A lone arginine stands out among the mostly hydrophobic and small polar residues of a largely helical site on the target, an anti-anti-sigma factor from Methanobacterium. The binder is a nanobody. Every structure and binding effect described here is computed rather than measured.

Target sequence: MKITEKIDDNICKLFLDGKLHAYHSIELEKCVNRVIHSGCTCLLLNFKGVDYISSSGLRVVLSSLKQLKKSGGKMVLSNLHPYVMEVFEISGFKQIFEIYGSEEEALKSFEV

Starting nanobody: QVQLQESGGGLVMTGGSLRLSCAVSGRTDDIFLVAWFRQAPGKEREFVSGMNWEVDYTYSADSVKDRFTISRDKTKNTVYLQMNSLKPEDTAVYYCAAAEEFVADRYRRPSGYDYWGQGTQVTVSS

Backbone model:
Amino acid sequence: MKITEKIDDNICKLFLDGKLHAYHSIELEKCVNRVIHSGCTCLLLNFKGVDYISSSGLRVVLSSLKQLKKSGGKMVLSNLHPYVMEVFEISGFKQIFEIYGSEEEALKSFEV
Amino acid sequence: QVQLQESGGGLVMTGGSLRLSCAVSGRTDDIFLVAWFRQAPGKEREFVSGMNWEVDYTYSADSVKDRFTISRDKTKNTVYLQMNSLKPEDTAVYYCAAAEEFVADRYRRPSGYDYWGQGTQVTVSS
């Protein structure tokens, strides 16, 4: 898995590319920790490049949400492939997150 | 290792209620799902109700979803099955099970679960 970061003030975008399973979930967790400590209060996880997610991947996404909320921030997801969205639905994770079809829609959610 | 211990089974009249408990101990950090299964005499073990360990999400078999409710006490690592409006066909040994992995085509099947309790008998009489 490859993670690309784009930071603009308090808004941080993480572009995830590849499979999000046990091995790569550690890398995502480290990236989230780093961006929070750099002052990120609005985090977008862009799933356009994600074609697979395991239960370990789901746990890291949930942990990232909890960590953002603890620091007073907000996390949203965008661009989930149909298969990945289905995994979120049947695992019960869809109800936990704000999920948008596009990056543009997700970024608008950071506007009050 | 994860250890599961069921309790709360017994004899109850048709229309009555019973609450089963499943104490979850050991290395619980690895658990993703907890579920109740049941096995009536001469039948296969069947799914009753389950929940995600990490988030507040539950799922139930259609035959029980209006009568049975699964829940968790996070402070005690205990999972409950509240059974209302009990019928004779609910008579079975009830098993608590836990899974470390979510498998989309197996989360409602015994093969999707790694750890099992020894079971508790529920008998519903007329």
């Amino acid at each position: 898995m490859k993670i690309t970061e784009k930071i603009d003030d308090n808004i941080c975008k993480l572009f995830l590319d590849g499979k999000l399973h046990a091995y790569h979930s550690i890398e995502l967790e480290k990236c989230v920790n780093r961006v929070i400590h750099s002052g990120c209060t609005c985090l977008l996880l862009n799933f356009k490049g994600v074609d697979y997610i395991s239960s370990s991947g789901l746990r890291v996404v949930l942990s990232s949400l909890k960590q953002l909320k603890k620091s007073g921030g907000k996390m949203v997801l965008s661009n989930l492939h149909p298969y990945v969205m289905e995994v979120f639905e049947i695992s019960g994770f869809k109800q936990i997150f704000e999920i948008y079809g596009s990056e543009e829609e997700a970024l608008k959610s950071f506007e009050v | 290792q994860v250890q599961l211990q069921e309790s709360g089974g017994g004899l109850v009249m048709t229309g009555g209620s019973l609450r089963l408990s499943c104490a979850v101990s050991g290395r619980t950090d690895d658990i993703f799902l907890v579920a109740w299964f049941r096995q009536a005499p001469g039948k296969e073990r069947e799914f009753v109700s389950g929940m995600n360990w990490e988030v507040d999400y539950t799922y139930s078999a259609d035959s029980v979803k209006d009568r049975f409710t699964i829940s968790r006490d996070k402070t005690k690592n205990t999972v409950y099955l509240q059974m209302n409006s009990l019928k004779p066909e609910d008579t079975a040994v009830y098993y608590c099970a836990a899974a470390e992995e979510f498998v989309a085509d197996r989360y409602r099947r015994p093969s999707g679960y790694d750890y099992w309790g020894q079971g508790t008998q529920v008998t519903v009489s007329s």

Numbering runs sequentially along each chain, not by an antibody scheme. Mutations are always in the binder, and each design builds on the current lead, initially the starting nanobody. Mutations carry forward only when their design takes the lead.

## Design 1

The starting nanobody has no reliable pose from which to read contacts. How does Asn52Phe/Tyr57Leu/Ala104Leu affect its affinity?

Predicted affinity decreases. This variant cannot be placed reliably either, so no contact explains the result.

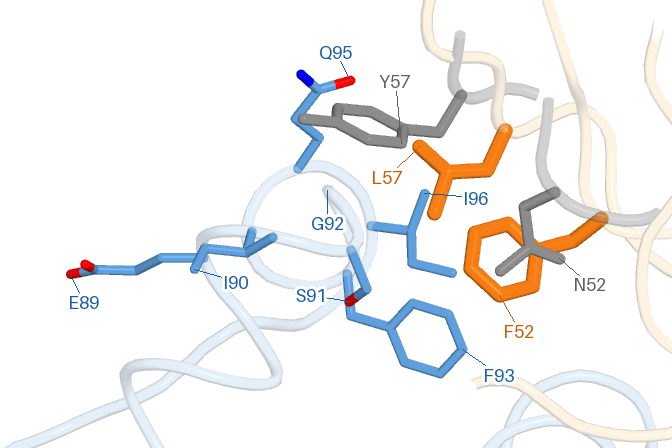
Tyr57Leu and Asn52Phe near target Ile90, Ser91 and Phe93, with old side chains gray, new ones orange and target residues blue. The close-ups each come from a single predicted structure, whose polar contacts are dashed; a bond that most other predictions lack is treated as absent in the text.

## Design 2

With the original contacts still unknown, would Asp29Ser/Glu100Leu/Ala104Pro bind more weakly than the starting nanobody, or more strongly?

More strongly, the prediction says, and it becomes the current lead. A defined pose emerges: Pro104 rests against target Tyr83 and Ile90, Ser29 grazes target Arg59, and Leu100 grazes target Ser55 and Arg59. Proline may stiffen CDR3 while covering hydrophobic surface, though its contribution is not isolated.

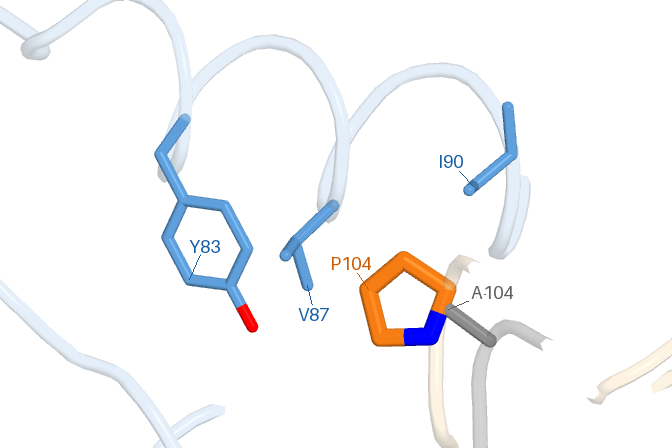
Ala104Pro beside target Tyr83, Val87 and Ile90.

## Design 3

Binder Asp30 and Ile31 make backbone hydrogen bonds to target Arg59, Asn52 hydrogen-bonds to the backbone of target Ser91, and Tyr57 lies against target Ser91 and Gly92. Would Asp30Glu/Ile31Leu/Asn52Val/Tyr57Phe tighten or loosen the grip?

It is predicted to tighten it, and all four mutations carry forward. The Arg59 bonds persist, Val52 sits against Ser91, and Phe57 also reaches target Gln95. Less polar CDR2 side chains may be easier to bury here, but no single mutation can take the credit.

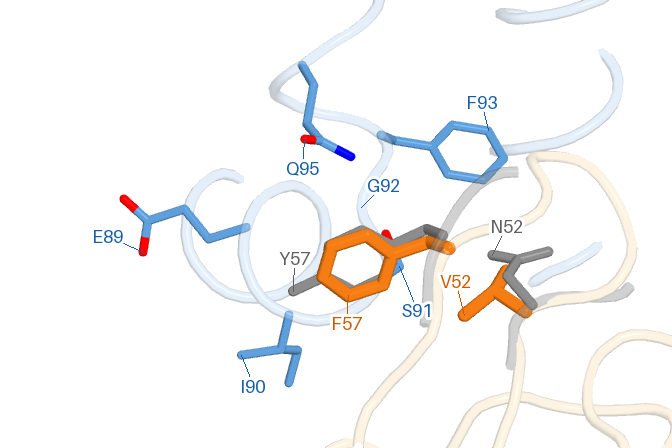
Tyr57Phe and Asn52Val near target Ser91, Gly92 and Gln95.

## Design 4

Binder Leu100 only brushes target Ser55 and Arg59. What does Leu100Phe do to affinity?

Computed affinity falls. Phe100 gains a backbone hydrogen bond to Arg59, so the contacts do not account for the loss.

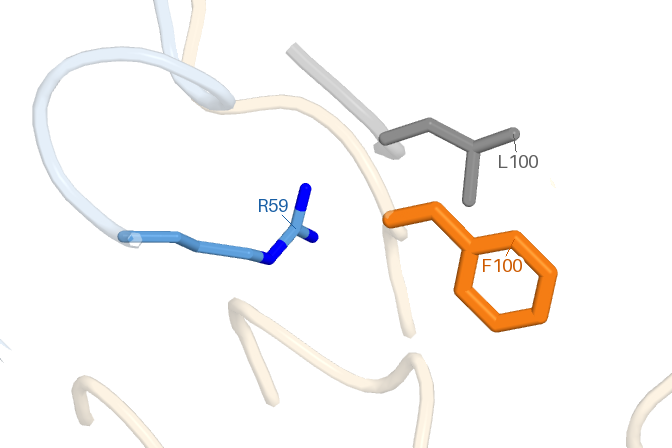
Leu100Phe beside target Arg59.

## Design 5

Binder Phe57 covers target Ser91, Gly92 and Gln95. Would the Phe57Gln variant be a weaker or stronger binder than the current lead?

Weaker, as modelled. Gln57 still meets Ser91 and Gly92 but loses Gln95. In this pose, a flat ring probably covers that stretch better than a flexible amide.

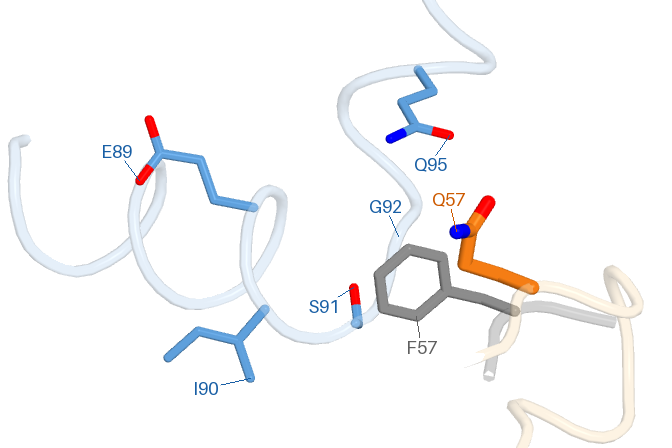
Phe57Gln near target Ser91, Gly92 and Gln95.

## Design 6

Binder Glu30 and Leu31 form backbone hydrogen bonds with target Arg59, Phe32 nestles against target Ser55, Leu58 and Phe93, and Tyr107 meets target Ile90. Would Glu30Gly/Leu31Asn/Phe32Leu/Tyr107Ile tighten or loosen the hold?

The predicted hold loosens greatly, and no dependable pose remains. Losing two aromatic rings could weaken packing, while glycine could make CDR1 too mobile.

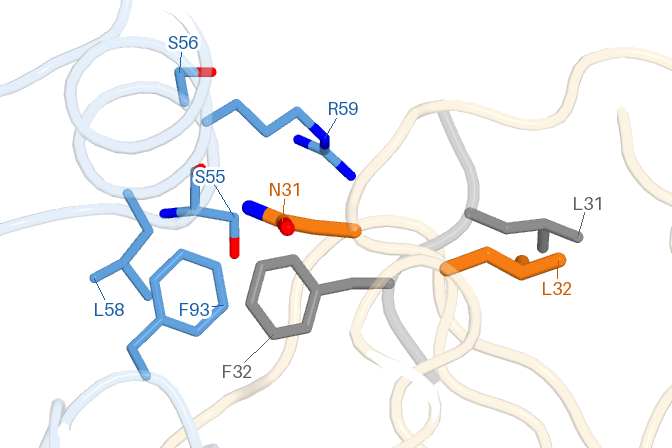
Phe32Leu and Leu31Asn, laid onto the lead's pose, near target Ser55, Leu58, Arg59 and Phe93.

## Design 7

Binder Val52 and Phe57 cover the target's Ser91 region, Val55 contacts target Phe93 and Ile96, and Pro104 contacts target Tyr83 and Ile90. How does affinity respond to Val52Leu/Val55Gln/Phe57Ser/Pro104Gln?

Predicted affinity drops sharply, and the binder's placement becomes uncertain. Three nonpolar contact residues turn polar together, which plausibly suits this hydrophobic surface poorly.

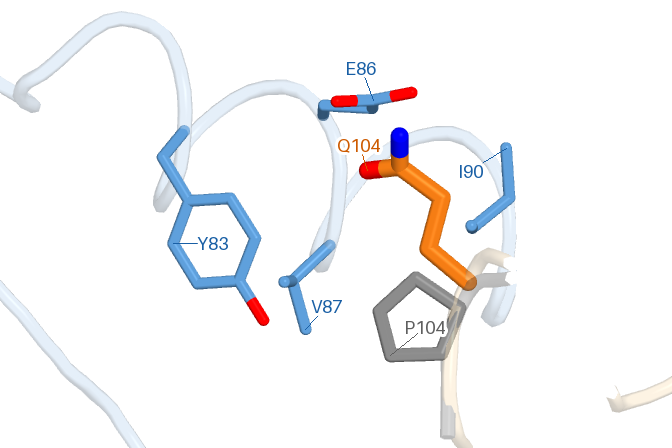
Pro104Gln, overlaid on the lead's pose, near target Tyr83, Glu86, Val87 and Ile90.

## Design 8

Binder Phe32 lies against target Ser55, Leu58 and Phe93, Phe57 covers the target's Ser91 region, and Glu101 skims target Ser55. Would Phe32Ile/Phe57Val/Glu101Asp bind more weakly or more strongly?

Far more weakly, by prediction, with no trustworthy pose. Smaller branched side chains probably cannot replace the broad faces of the two rings, although the three mutations are not separated.

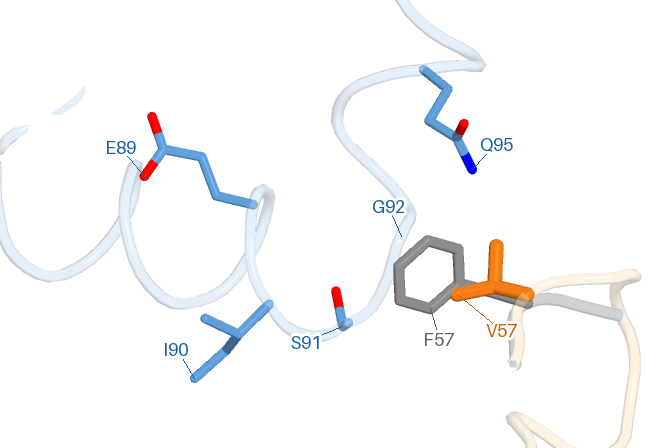
Phe57Val, laid onto the lead's pose, near target Ser91, Gly92 and Gln95.

## Design 9

Phe32Met/Leu100Met/Pro104Leu replaces the ring at target Ser55, Leu58 and Phe93, the leucine grazing target Ser55 and Arg59, and the proline at target Tyr83 and Ile90. Does the grip tighten or loosen?

The modelled grip loosens greatly. Leu104 keeps proline's partners and Met100 still grazes Arg59, but Met32 retains only Ser55. Lost packing against Leu58 and Phe93 seems the likeliest cause.

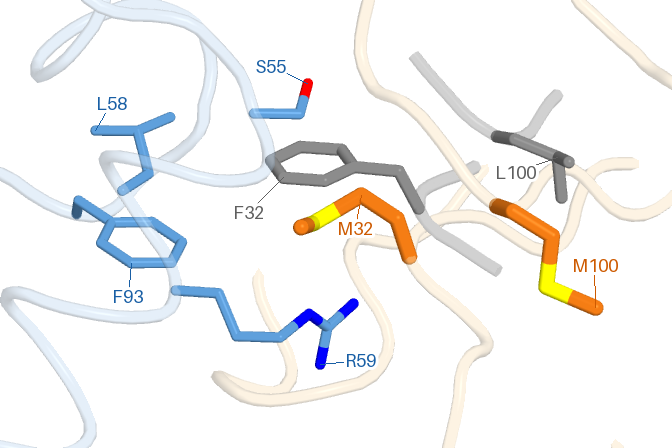
Phe32Met and Leu100Met near target Ser55, Leu58, Arg59 and Phe93.

## Design 10

Binder Val55 touches target Phe93 and Ile96, Phe57 covers the target's Ser91 region, and Glu101 skims target Ser55. What effect does Val55Trp/Phe57Asn/Glu101Thr have on affinity?

No discernible effect is predicted, so the current lead stays. The pose shifts: Trp55 lies against target Ser55, Leu58, Arg59 and Phe93, while binder Phe32 leaves Phe93 and gains target Val87 and Ile90. Asn57 hydrogen-bonds to the Ile90 backbone and Thr101 brushes target Tyr52, but CDR1 loses its bonds to Arg59. Tryptophan may offset the losses by taking over Phe32's role.

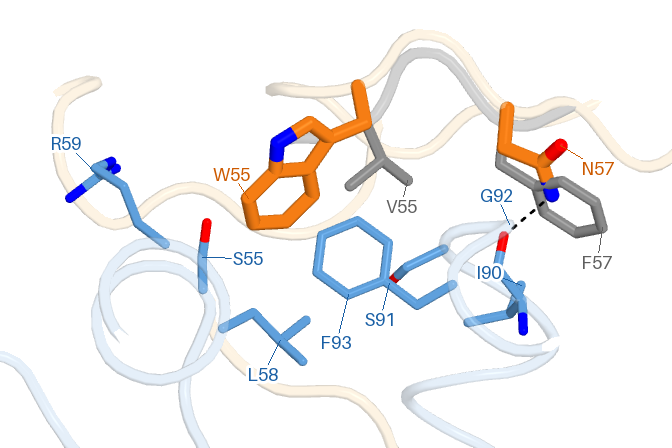
Val55Trp and Phe57Asn near target Leu58, Arg59, Ile90 and Phe93, with the old binder laid onto the new pose.

## Design 11

Binder Glu30 has a backbone hydrogen bond to target Arg59, Val52 touches target Ser91, and Glu101 just reaches target Ser55. Would Glu30Asp/Val52Asn/Glu101Asp make binding weaker or stronger?

Weaker binding is expected. Yet Asp30 keeps its bond, Asn52 bonds to the Ser91 backbone, and Asp101 bonds to Ser55. Binder Asp56 and Leu100 also gain backbone bonds to target Gln95 and Arg59, respectively. These gains leave the decline unexplained; perhaps they fail to repay the cost of stripping water from polar groups.

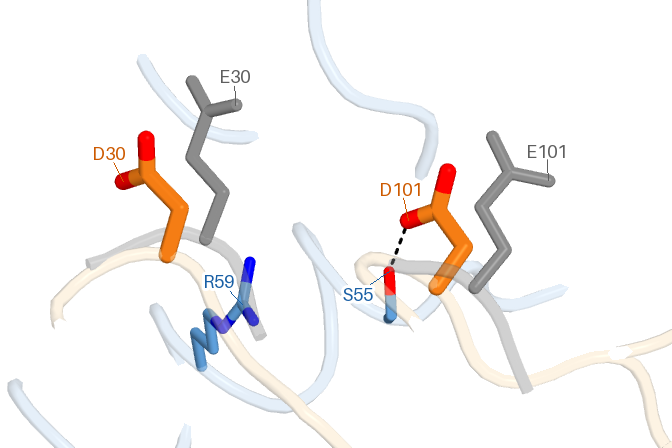
Glu101Asp and Glu30Asp near target Ser55 and Arg59.

## Design 12

Binder Phe102 contacts target Val87, Ile90 and Ser91 and makes a backbone hydrogen bond to target Ser55. Binder Phe32 and Glu101 also adjoin Ser55, and Phe57 covers the Ser91 region. Would Phe32Ser/Phe57Trp/Glu101Lys/Phe102Tyr tighten or loosen the grip?

It is computed to loosen it severely, leaving no credible pose. Three altered rings and a reversed charge could each contribute.

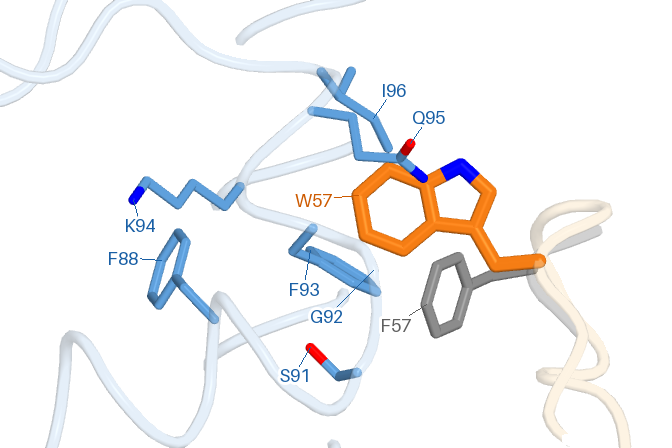
Phe57Trp, overlaid on the lead's pose, near target Ser91, Gly92, Phe93 and Gln95.

## Design 13

Phe102Tyr alone adds a hydroxyl to the ring facing target Val87, Ile90 and Ser91. How does affinity change?

Predicted affinity falls steeply, and the binder can no longer be placed with confidence. The ring probably occupies a snug, nonpolar space with neither room nor a partner for the hydroxyl.

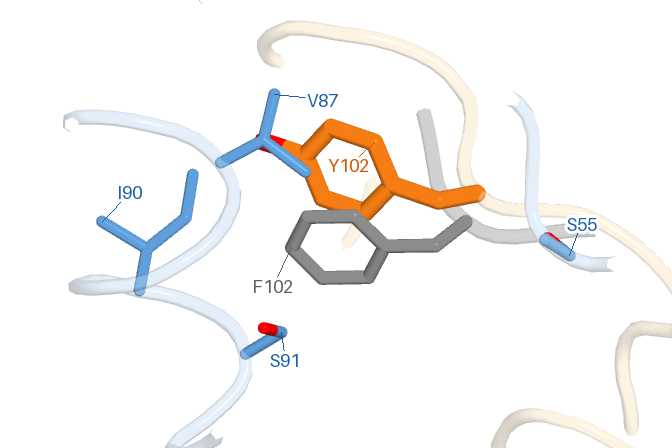
Phe102Tyr, laid onto the lead's pose, near target Ser55, Val87, Ile90 and Ser91.

## Design 14

Phe32Leu changes only the residue against target Ser55, Leu58 and Phe93. Is this variant a weaker or stronger binder than the current lead?

Much weaker, according to the prediction, and without a reliable pose. Hydrophobicity alone seems insufficient without the ring's size and flatness. This fits the large predicted losses in Designs 6, 8, 9 and 12, all of which replace Phe32.

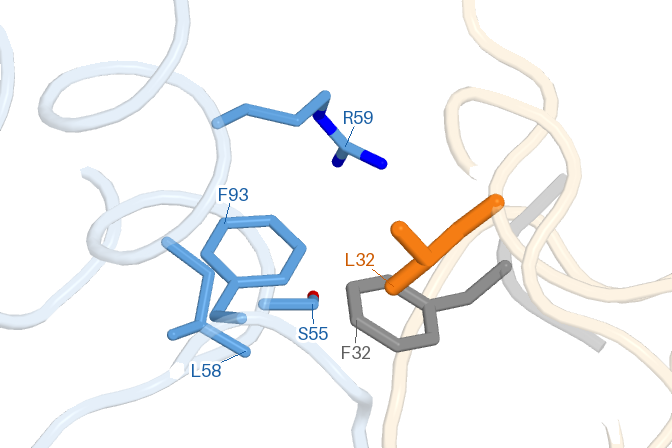
Phe32Leu near target Ser55, Leu58, Arg59 and Phe93.

## Design 15

Binder Glu54 forms a salt bridge with target Arg59. Would Glu54Leu tighten or loosen the hold?

The predicted hold tightens greatly, and this design becomes the current lead. Leu54 presses against target Arg59 and Leu62. Binder Leu100 gains a backbone bond to Arg59 as Leu31 loses one, and Phe102 loses contact with target Val87. An exposed salt bridge often earns little because water competes for both charges, so covering arginine's hydrocarbon stem and the neighboring leucine is probably worth more.

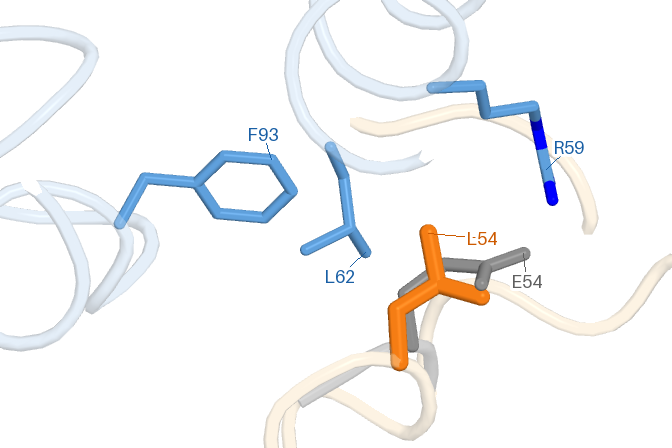
Glu54Leu beside target Arg59, Leu62 and Phe93.

## Design 16

Binder Ser29 grazes target Arg59, Phe57 rests on target Ser91 and Gly92, and Glu101 now hydrogen-bonds to target Ser55. What does Ser29Asp/Phe57Leu/Glu101Val do to affinity?

Computed affinity decreases, and the pose shifts. Asp29 gains a backbone bond to Arg59 while binder Glu30 loses its own. Leu57 keeps only Ser91, and Val101 merely brushes target Tyr52 and Tyr83. Binder Phe32 trades target Arg59 and Phe93 for Val87. The new contacts apparently fail to compensate for those lost.

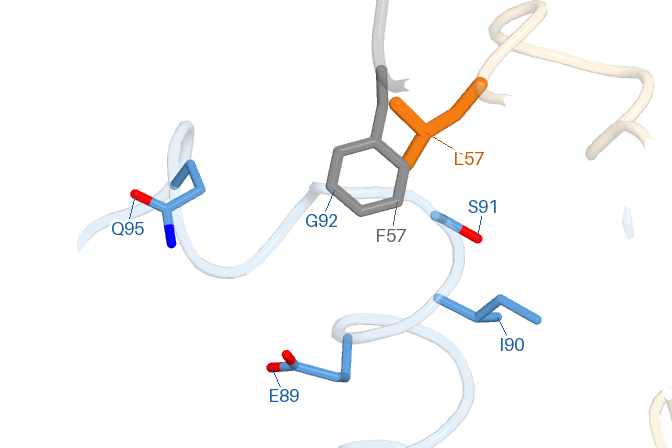
Phe57Leu near target Ile90, Ser91 and Gly92.

## What this target wants

The best design overall is Design 15, predicted to bind far better than the start and with a confidently modelled interface. It carries Asp29Ser/Asp30Glu/Ile31Leu/Asn52Val/Glu54Leu/Tyr57Phe/Glu100Leu/Ala104Pro.

Final sequence: QVQLQESGGGLVMTGGSLRLSCAVSGRTSELFLVAWFRQAPGKEREFVSGMVWLVDFTYSADSVKDRFTISRDKTKNTVYLQMNSLKPEDTAVYYCAAALEFVPDRYRRPSGYDYWGQGTQVTVSS

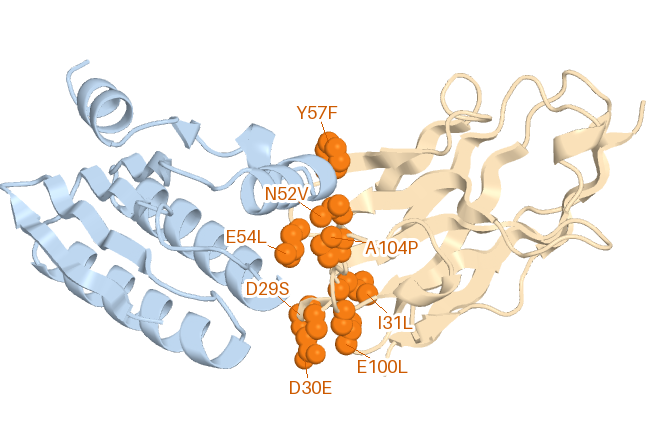
The final complex, with the target pale blue, the binder pale orange and side chains that differ from the start as orange spheres.

The predictions favor a hydrophobic interface built on two binder phenylalanines: Phe32 against target Leu58 and Phe93, and Phe102 against target Ile90 and Ser91. In CDR2 they favor leucine over glutamate at 54, facing target Arg59 and Leu62, and phenylalanine over glutamine at 57, facing target Ser91 and Gly92.

Binder Val52, Val55 and Tyr107 add packing, and Pro104 may shape CDR3, though none is varied alone. Backbone hydrogen bonds link binder Glu30 and Leu100 to target Arg59, while Glu101 and Phe102 hydrogen-bond to target Ser55.

The predictions disfavor removing the ring at binder position 32, adding a hydroxyl at 102, enlarging Leu100 to phenylalanine, and turning several packing residues polar. At this site they generally reward well-fitted nonpolar side chains over extra hydrogen bonds or a salt bridge.